Client: The target is an autophagy-related protein from Oikopleura dioica, possibly one domain of it. Its sequence: MSSTDELAKFNSLTKDERVMSSGRIRAKYPSKVPIVLHRSAGNTAVPELSRFRYLVPVDLRVSELITVIRRNIKDSEFDESKSLFLIINNSVMPSSSQTVAELDQLYKNEDGFLYMNYSGENTFGA
The starting design is a minibinder of 88 residues. Its sequence: MKIKVLKVFSVYQDEPPEPIAVKVELEVDGDIVFVFYDARKKKIVYIEGLTKRLRKYRREIERFAYRIIREFLEREREEERERERERE

A model of the two together, with the target as the first chain:
Amino acid sequence: MSSTDELAKFNSLTKDERVMSSGRIRAKYPSKVPIVLHRSAGNTAVPELSRFRYLVPVDLRVSELITVIRRNIKDSEFDESKSLFLIINNSVMPSSSQTVAELDQLYKNEDGFLYMNYSGENTFGA
Amino acid sequence: MKIKVLKVFSVYQDEPPEPIAVKVELEVDGDIVFVFYDARKKKIVYIEGLTKRLRKYRREIERFAYRIIREFLEREREEERERERERE
């Protein structure tokens, strides 16, 4: 199933349906966190990921999640010299040493998913 | 040379058992080494923490890591099959 089809199905869910979905996932995999991960709007420096839903370990650090994103950018000329940042709720940039468990505790959505954006910058000092 | 597995991290799209990445944290003669495996390419794509001394053992470290990753992935698939059977 393509990511476009998956996104359309996810966006068609009601809040109650998303709550049930995240609750089932969390009950089945208690050591992991269901994440919805999208590219920040208007960011052309970073290619788009093929998929937007991820299931990640609670003890994964932000720095490690960024590594996963870099490696999962498909057919990318996106290399190690390019910046990549995570943003939560369009306002919070988590520290690289924070864990997914910590982020989930602080920022989990009412529907039970943890929403994040990734963004790149084309600056020398970033 | 002594290699100890400290942690194994796996990341999935949607749900197990098909990971997209596996990262293995090793202690090699007291040094911390991270091995990153791309599950789509089915290969180690880089290793962090190789000191000058450890570089000559890179192939041995990779062979060890591949075995650990393979065993981990087999275990994850079997655990998912067991969950499916119990649900029935």
Everything said here about binding is inferred by computation; none of it has been observed in an experiment.
The first mutant is Asp14Ile/Arg87Glu. Binder Asp14 sits in the loop after the first strand, close to target Glu6, which is also negative, while its backbone hydrogen-bonds with that of target Arg53. Binder Arg87, near the end of the helix, has no steady contact. How does the pair fare?

Consultant: Computed binding goes up, and both substitutions are carried forward. Ile14 keeps the backbone bond with Arg53 and now lies against target Ile25, Pro34, Arg53, Tyr54 and Leu55. Glu87 still touches nothing steadily. Swapping a negative charge near Glu6 for a greasy side chain plausibly helps, but the two changes come together, so neither can be credited alone.

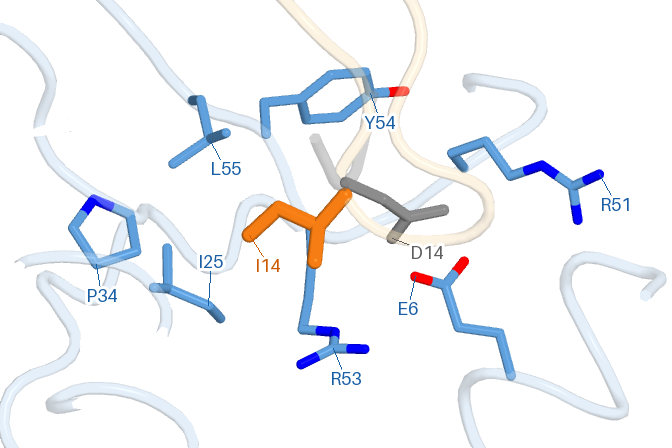
Close-up of Asp14Ile, with the old side chain in gray, the new one in orange, and target residues including Glu6, Ile25, Pro34 and Tyr54 in blue. Only one of the repeated predictions is pictured each time, with dashes for its possible hydrogen bonds; some don't hold up in repeat predictions, and the text doesn't count them.

Client: Next is Phe9Leu, in the middle of the first strand. In the running best, Phe9 rests on target Pro57, Leu60 and Glu64. What does a smaller, non-aromatic side chain do there?

Consultant: Predicted affinity increases, so Leu9 joins the running best. It stays against Pro57 and Leu60 and touches Asp59 instead of Glu64. Perhaps a compact aliphatic group suits this mostly greasy patch better than a bulky ring. The whole pose shifts as well, though, so the gain may not come from this contact alone.

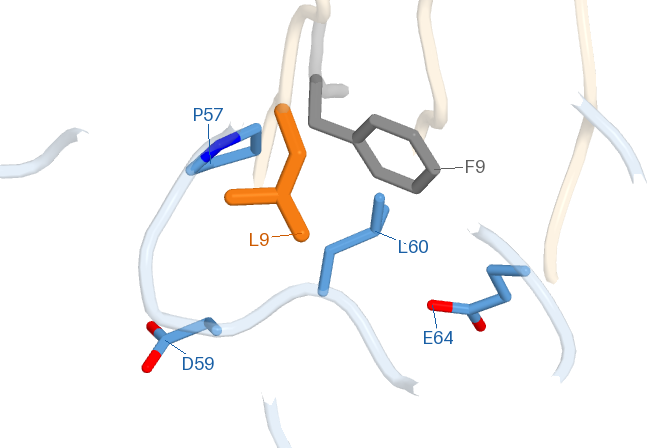
Close-up of Phe9Leu beside target Pro57, Asp59, Leu60 and Glu64.

Client: Now Lys7His/Ala21Phe. Lys7, early in the first strand, forms a salt bridge with target Asp59. Ala21, in the second strand, sits against target Val68.

Consultant: This one goes down in computed binding, and the running best stays as it is. His7 keeps only a hydrogen bond to Asp59, while Phe21 reaches both Val68 and target Arg71. One possible reason is that histidine, largely uncharged at neutral pH, answers Asp59 less well than lysine. The larger ring at 21 could equally be at fault.

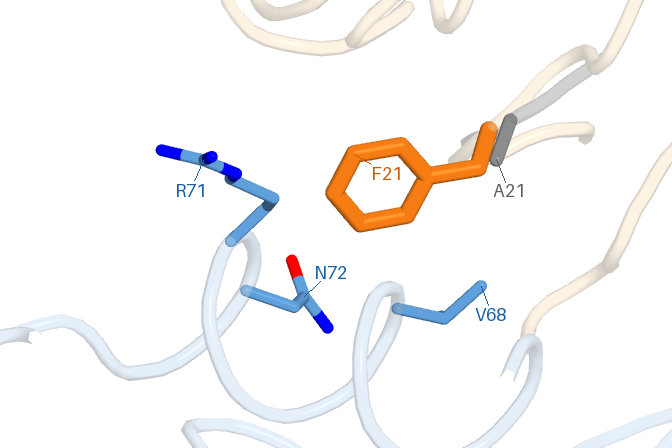
Close-up of Ala21Phe beside target Val68, Arg71 and Asn72.

Client: Lys52Arg is a single substitution in a loop. Lys52 has no steady contact with the target. Does the change matter?

Consultant: Hardly: computed binding is about level, and the running best is kept. Arg52 makes no steady contact either. The charge is unchanged and the site lies away from the target, which fits the flat result.

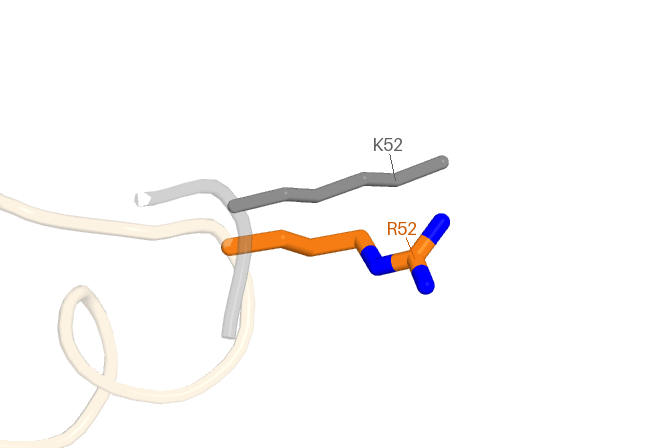
Close-up of Lys52Arg, with no target residue near enough to be drawn.

Client: Then Phe34His/Glu48Asp, on the third and fourth strands. Phe34 leans on target Arg61. Glu48 pairs with the same arginine but also sits close to target Glu64, a like charge.

Consultant: Predicted affinity barely moves, so the running best stands. Neither His34 nor Asp48 holds a steady contact. Losing an attraction to Arg61 along with a repulsion from Glu64 might roughly cancel, though the paired test cannot show that.

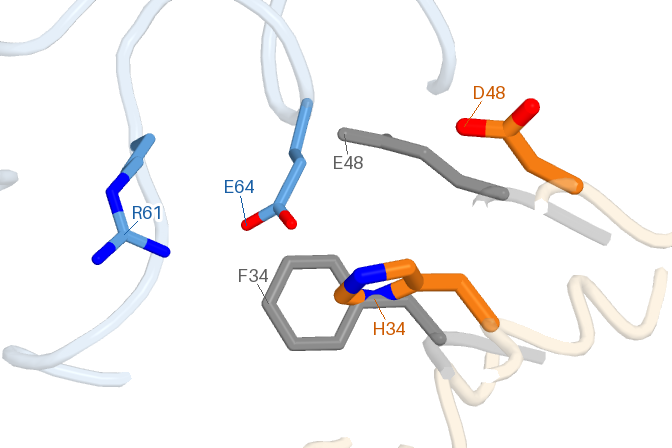
Close-up of Phe34His and Glu48Asp beside target Arg61 and Glu64.

Client: Back to the helix, with Glu87Gln. In the running best, Glu87 now forms a salt bridge with target Lys28. Glutamine has a similar shape but no charge.

Consultant: Computed binding stays about the same, and Glu87 is retained. Gln87 loses the salt bridge and finds no steady replacement. A charge pair near the end of the helix may simply be worth little in the prediction.

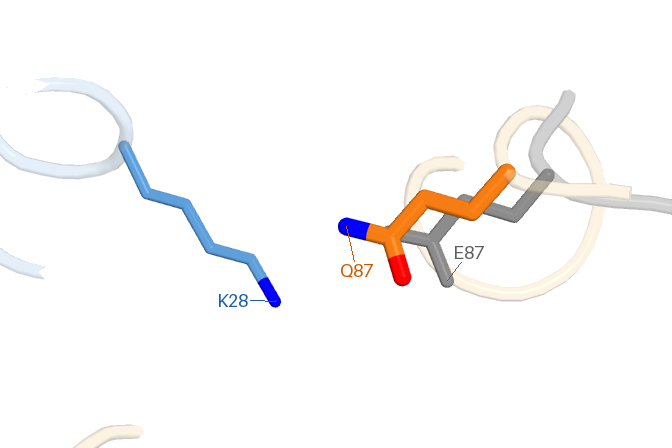
Close-up of Glu87Gln beside target Lys28.

Client: Lys7His returns, this time with Phe34Tyr. Lys7 still pairs with target Asp59, and Phe34 still rests on target Arg61.

Consultant: Predicted affinity decreases, and the running best is unchanged. Neither His7 nor Tyr34 makes a steady contact. Losing the positive charge opposite Asp59 is a reasonable suspect, since both mutants with His7 score below the running best. Each carries a second substitution, however, so that remains a suspicion.

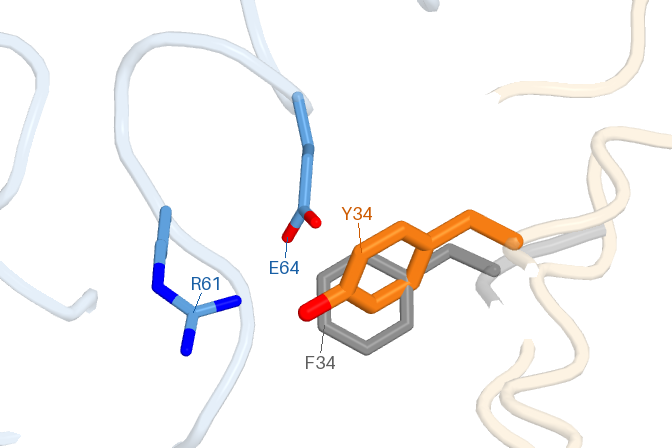
Close-up of Phe34Tyr beside target Arg61 and Glu64.

Client: What about Val11Ile/Arg40Leu? Val11, on the first strand, touches target Val68. Arg40, in a loop, hydrogen-bonds to target Asn72, though it also sits near the like-charged target Lys74.

Consultant: Down again in computed binding; neither substitution is kept. Ile11 spreads over target Tyr54, Val56, Leu60 and Val68, while Leu40 has no steady contact. More greasy contact at 11 does not rescue the mutant. The loss of a polar partner for Asn72 may contribute, but the test does not separate the two changes.

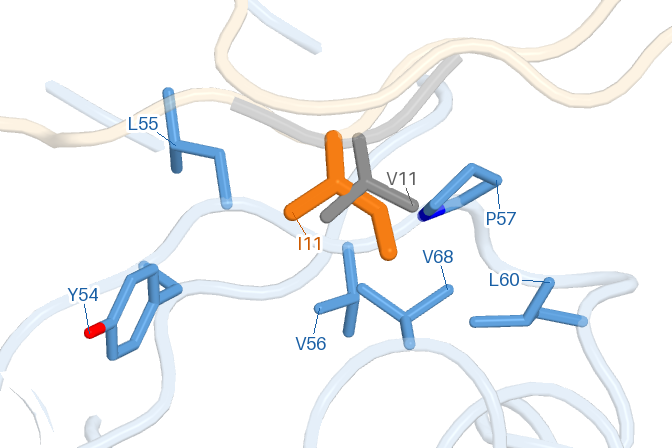
Close-up of Val11Ile beside target Tyr54, Val56, Leu60 and Val68.

Client: Ser10Phe puts a large aromatic on the first strand, where Ser10 only grazes target Lys32, Leu55 and Pro57.

Consultant: There is little to choose between them: predicted affinity is about the same, and Ser10 stays. The backbone at Phe10 hydrogen-bonds to Lys32, but the ring itself gains no steady contact. That may be why the added bulk brings no benefit.

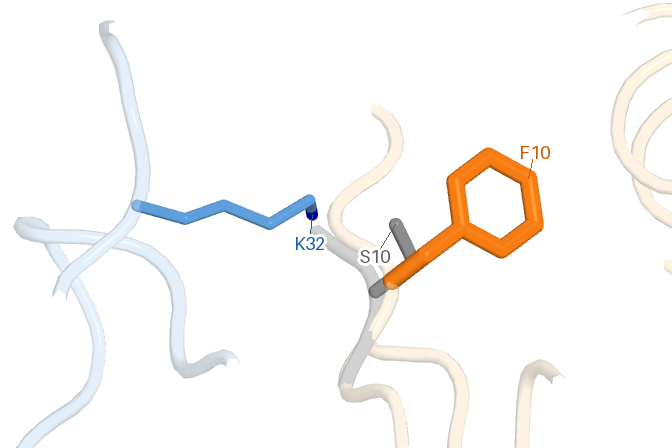
Close-up of Ser10Phe beside target Lys32.

Client: Next, Gln13Gly/Arg40Tyr. Gln13, near the end of the first strand, lies against target Arg51 and Tyr54. Arg40 again starts with its hydrogen bond to target Asn72.

Consultant: Computed binding drops, leaving the running best in place. Gly13 only brushes target Arg51 and Arg53, whereas Tyr40 hydrogen-bonds to Arg51 instead of Asn72. Glycine has no side chain to cover Arg51 and Tyr54, which could explain part of the loss. The change at 40 could explain the rest.

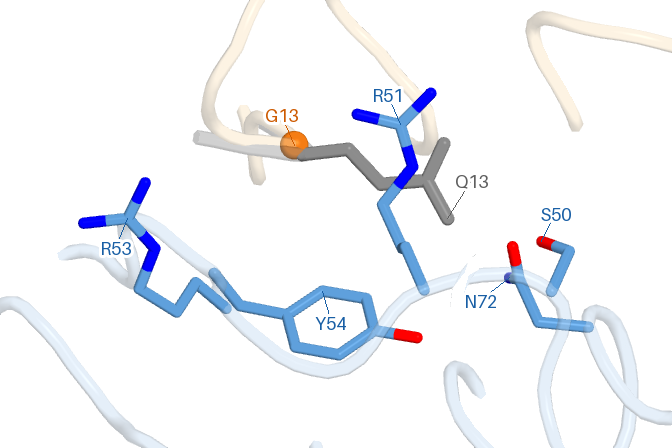
Close-up of Gln13Gly beside target Arg51, Arg53 and Tyr54.

Client: Ser10Gln/Tyr12Asp changes two first-strand residues. Ser10 makes only slight contact with target Lys32, Leu55 and Pro57. Tyr12 lies against Lys32, and its backbone hydrogen-bonds with that of Leu55.

Consultant: Up goes the predicted affinity, and this double mutant becomes the running best. The backbone at Gln10 hydrogen-bonds to Lys32. Asp12 forms a salt bridge with Lys32 while keeping the backbone bond with Leu55. A negative charge facing Lys32 is a sensible explanation, though this mutant alone cannot divide the credit.

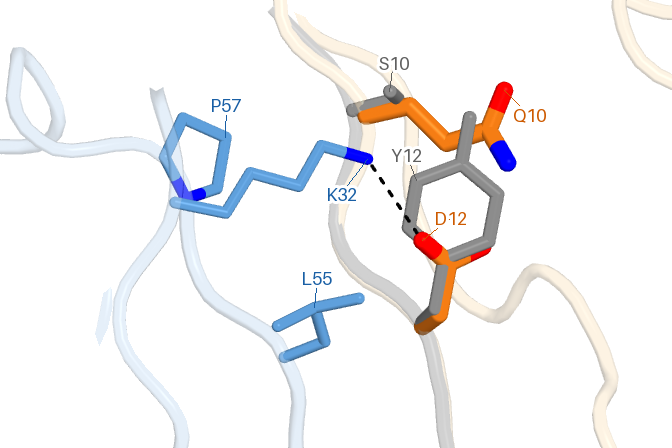
Close-up of Ser10Gln and Tyr12Asp beside target Lys32, Leu55 and Pro57.

Client: Position 12 again, now alone: Asp12Trp. The substitution replaces the acid that pairs with target Lys32 with the largest aromatic side chain.

Consultant: Computed binding falls sharply, and Asp12 stays. Trp12 keeps the backbone bond with target Leu55 and covers that residue, but the salt bridge with Lys32 is gone. The likely cost is the lost charge pairing, perhaps with the added bulk.

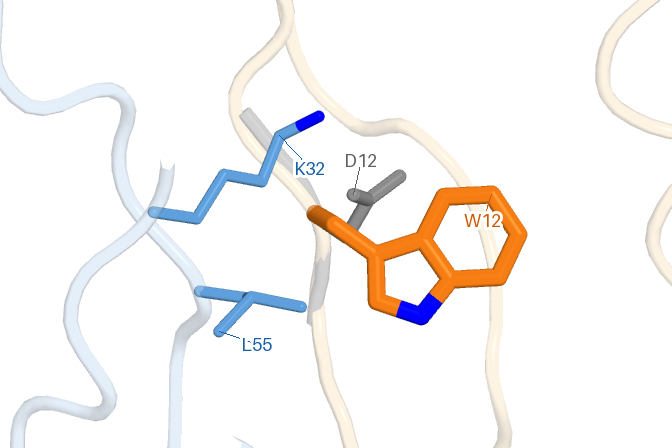
Close-up of Asp12Trp beside target Lys32 and Leu55.

Client: Gln10Glu/Asp38Glu adds a charge at one site and lengthens an acid at the other. Gln10 has its backbone bond to target Lys32; Asp38, on the third strand, pairs with target Arg71.

Consultant: Predicted affinity decreases, so both original residues remain. Yet Glu10 keeps the backbone bond, and Glu38 keeps the salt bridge while also lying against Arg71. The contacts at these two sites do not explain the drop.

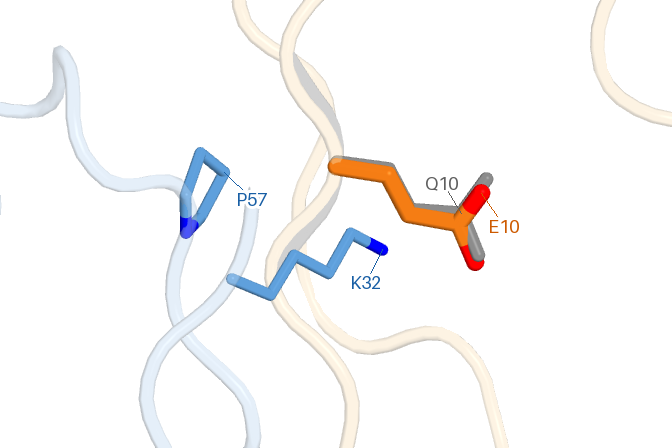
Close-up of Gln10Glu beside target Lys32 and Pro57.

Client: Ile14Asp restores the starting residue in the loop. Ile14 currently covers target Pro34, Arg53, Tyr54 and Leu55, with its backbone bonded to that of Arg53.

Consultant: No clear change in computed binding, and Ile14 is kept. Asp14 holds the backbone bond and gains a salt bridge with target Arg51, but gives up the greasy contacts. One kind of contact may be compensating for the other, so isoleucine is not clearly required here.

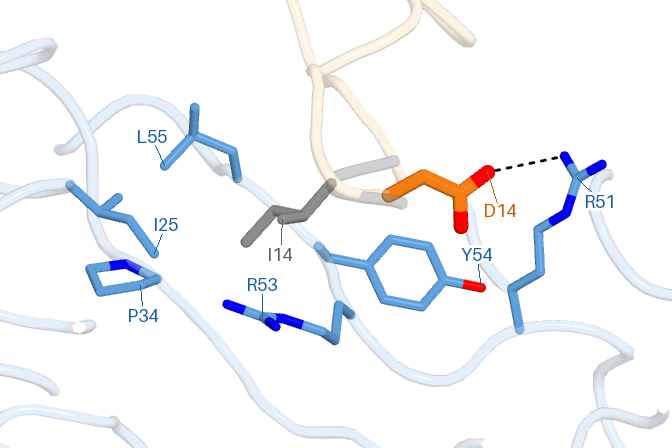
Close-up of Ile14Asp beside target Pro34, Arg51, Arg53, Tyr54 and Leu55.

Client: Val45Lys/Glu80Gln touches the fourth strand and the helix. Val45 rests on target Arg71. Glu80 forms a salt bridge with target Lys28 and a hydrogen bond to target Tyr29.

Consultant: The prediction is far worse, and the running best holds. Lys45 still lies along Arg71, now as a like charge, and Gln80 only skims Tyr29. Both changes are electrically unfavorable, so either or both may be responsible.

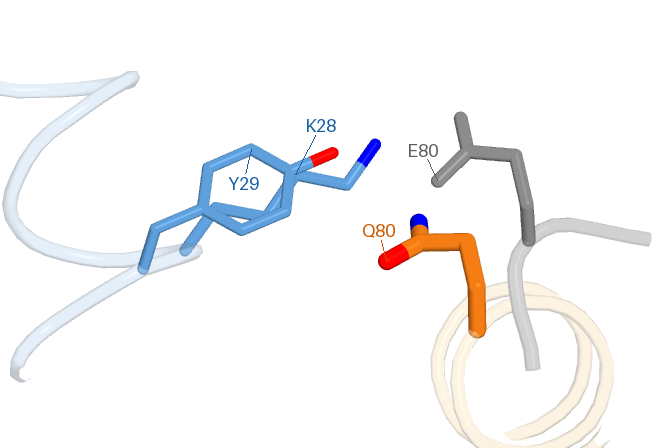
Close-up of Glu80Gln beside target Lys28 and Tyr29.

Client: Asp12Tyr puts the starting tyrosine back while Gln10 stays. Asp12 still has its salt bridge with target Lys32.

Consultant: Computed binding goes down, so Asp12 remains. Tyr12 retains the backbone bond with target Leu55 and rests on that residue, but loses the charge pairing. With Gln10 held constant, this isolates a predicted advantage for aspartate over tyrosine, and the likeliest reason is its charge opposite Lys32.

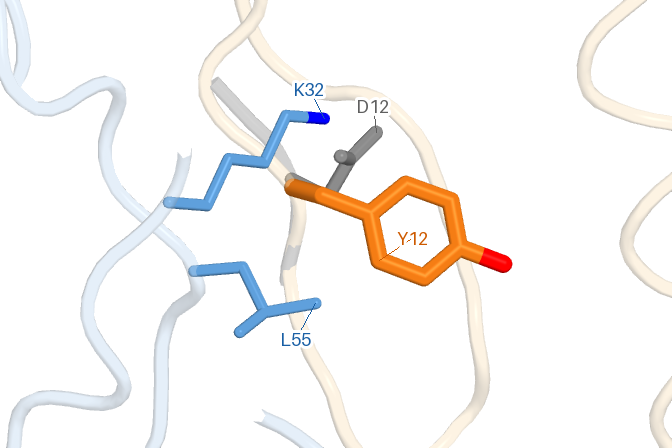
Close-up of Asp12Tyr beside target Lys32 and Leu55.

Client: Lastly, Arg40Glu/Arg83Pro. Arg40 hydrogen-bonds to target Asn72. Arg83, in the helix, lies along target Lys28 despite their like charges.

Consultant: Predicted affinity drops a long way, and neither substitution is adopted. Glu40 forms a salt bridge with target Lys74, while Pro83 has no steady contact. Proline tends to disrupt a helix, which may outweigh any gain at 40, but the two effects are not separated.

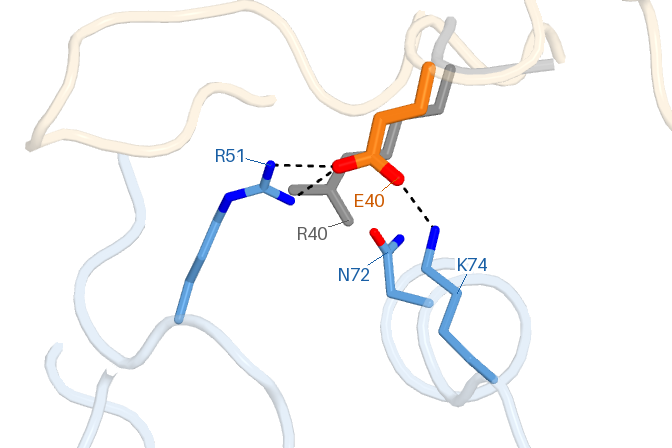
Close-up of Arg40Glu beside target Arg51, Asn72 and Lys74.

Client: Which design finishes as the overall best, and what does it teach about this target?

Consultant: The best is the Ser10Gln/Tyr12Asp mutant, which also carries Asp14Ile, Arg87Glu and Phe9Leu. It is predicted to bind far better than the start. Its sequence: MKIKVLKVLQVDQIEPPEPIAVKVELEVDGDIVFVFYDARKKKIVYIEGLTKRLRKYRREIERFAYRIIREFLEREREEEREREREEE

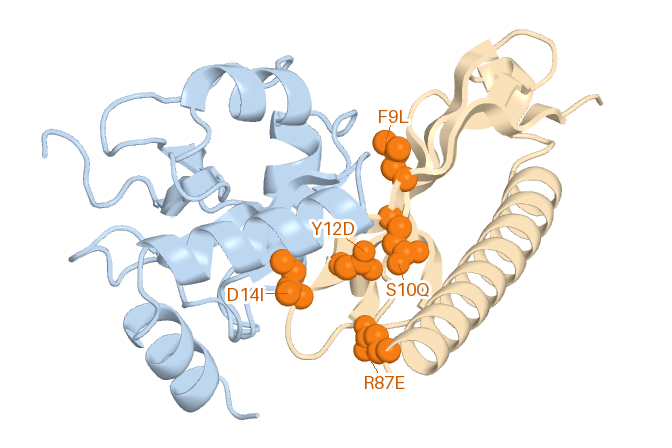
The whole final complex, with the target in pale blue, the binder in pale orange, and the side chains that differ from the start as orange spheres.

Client: So what does this target want from a binder?

Consultant: The predictions favor a first strand that matches the target residue by residue. Position 12 gives the clearest lesson: aspartate opposite target Lys32 is favored over tyrosine and, by a wide margin, over tryptophan. At 9, leucine is preferred to phenylalanine against Pro57 and Leu60. At 7, keep lysine facing Asp59; histidine appears only in weaker mutants, though never alone.

Elsewhere the advice is more tentative. Position 13 probably needs a side chain to cover Arg51 and Tyr54, and 40 is best left as arginine near Asn72, but both rest on paired changes. On the helix, an acid at 80 suits Lys28, and proline at 83 is best avoided, with the same caution. Keep 45 uncharged beside Arg71.

Some sites are forgiving. Position 14 accepts isoleucine or aspartate, 87 accepts glutamate or glutamine, and 52 accepts lysine or arginine, all with little predicted difference. Extra bulk on the first strand is no reliable route to improvement: phenylalanine at 10 is neutral, and isoleucine at 11 appears only in a weaker pair. What the predictions reward most clearly is an opposite charge where the target offers one at Lys32, and a compact greasy side chain at position 9.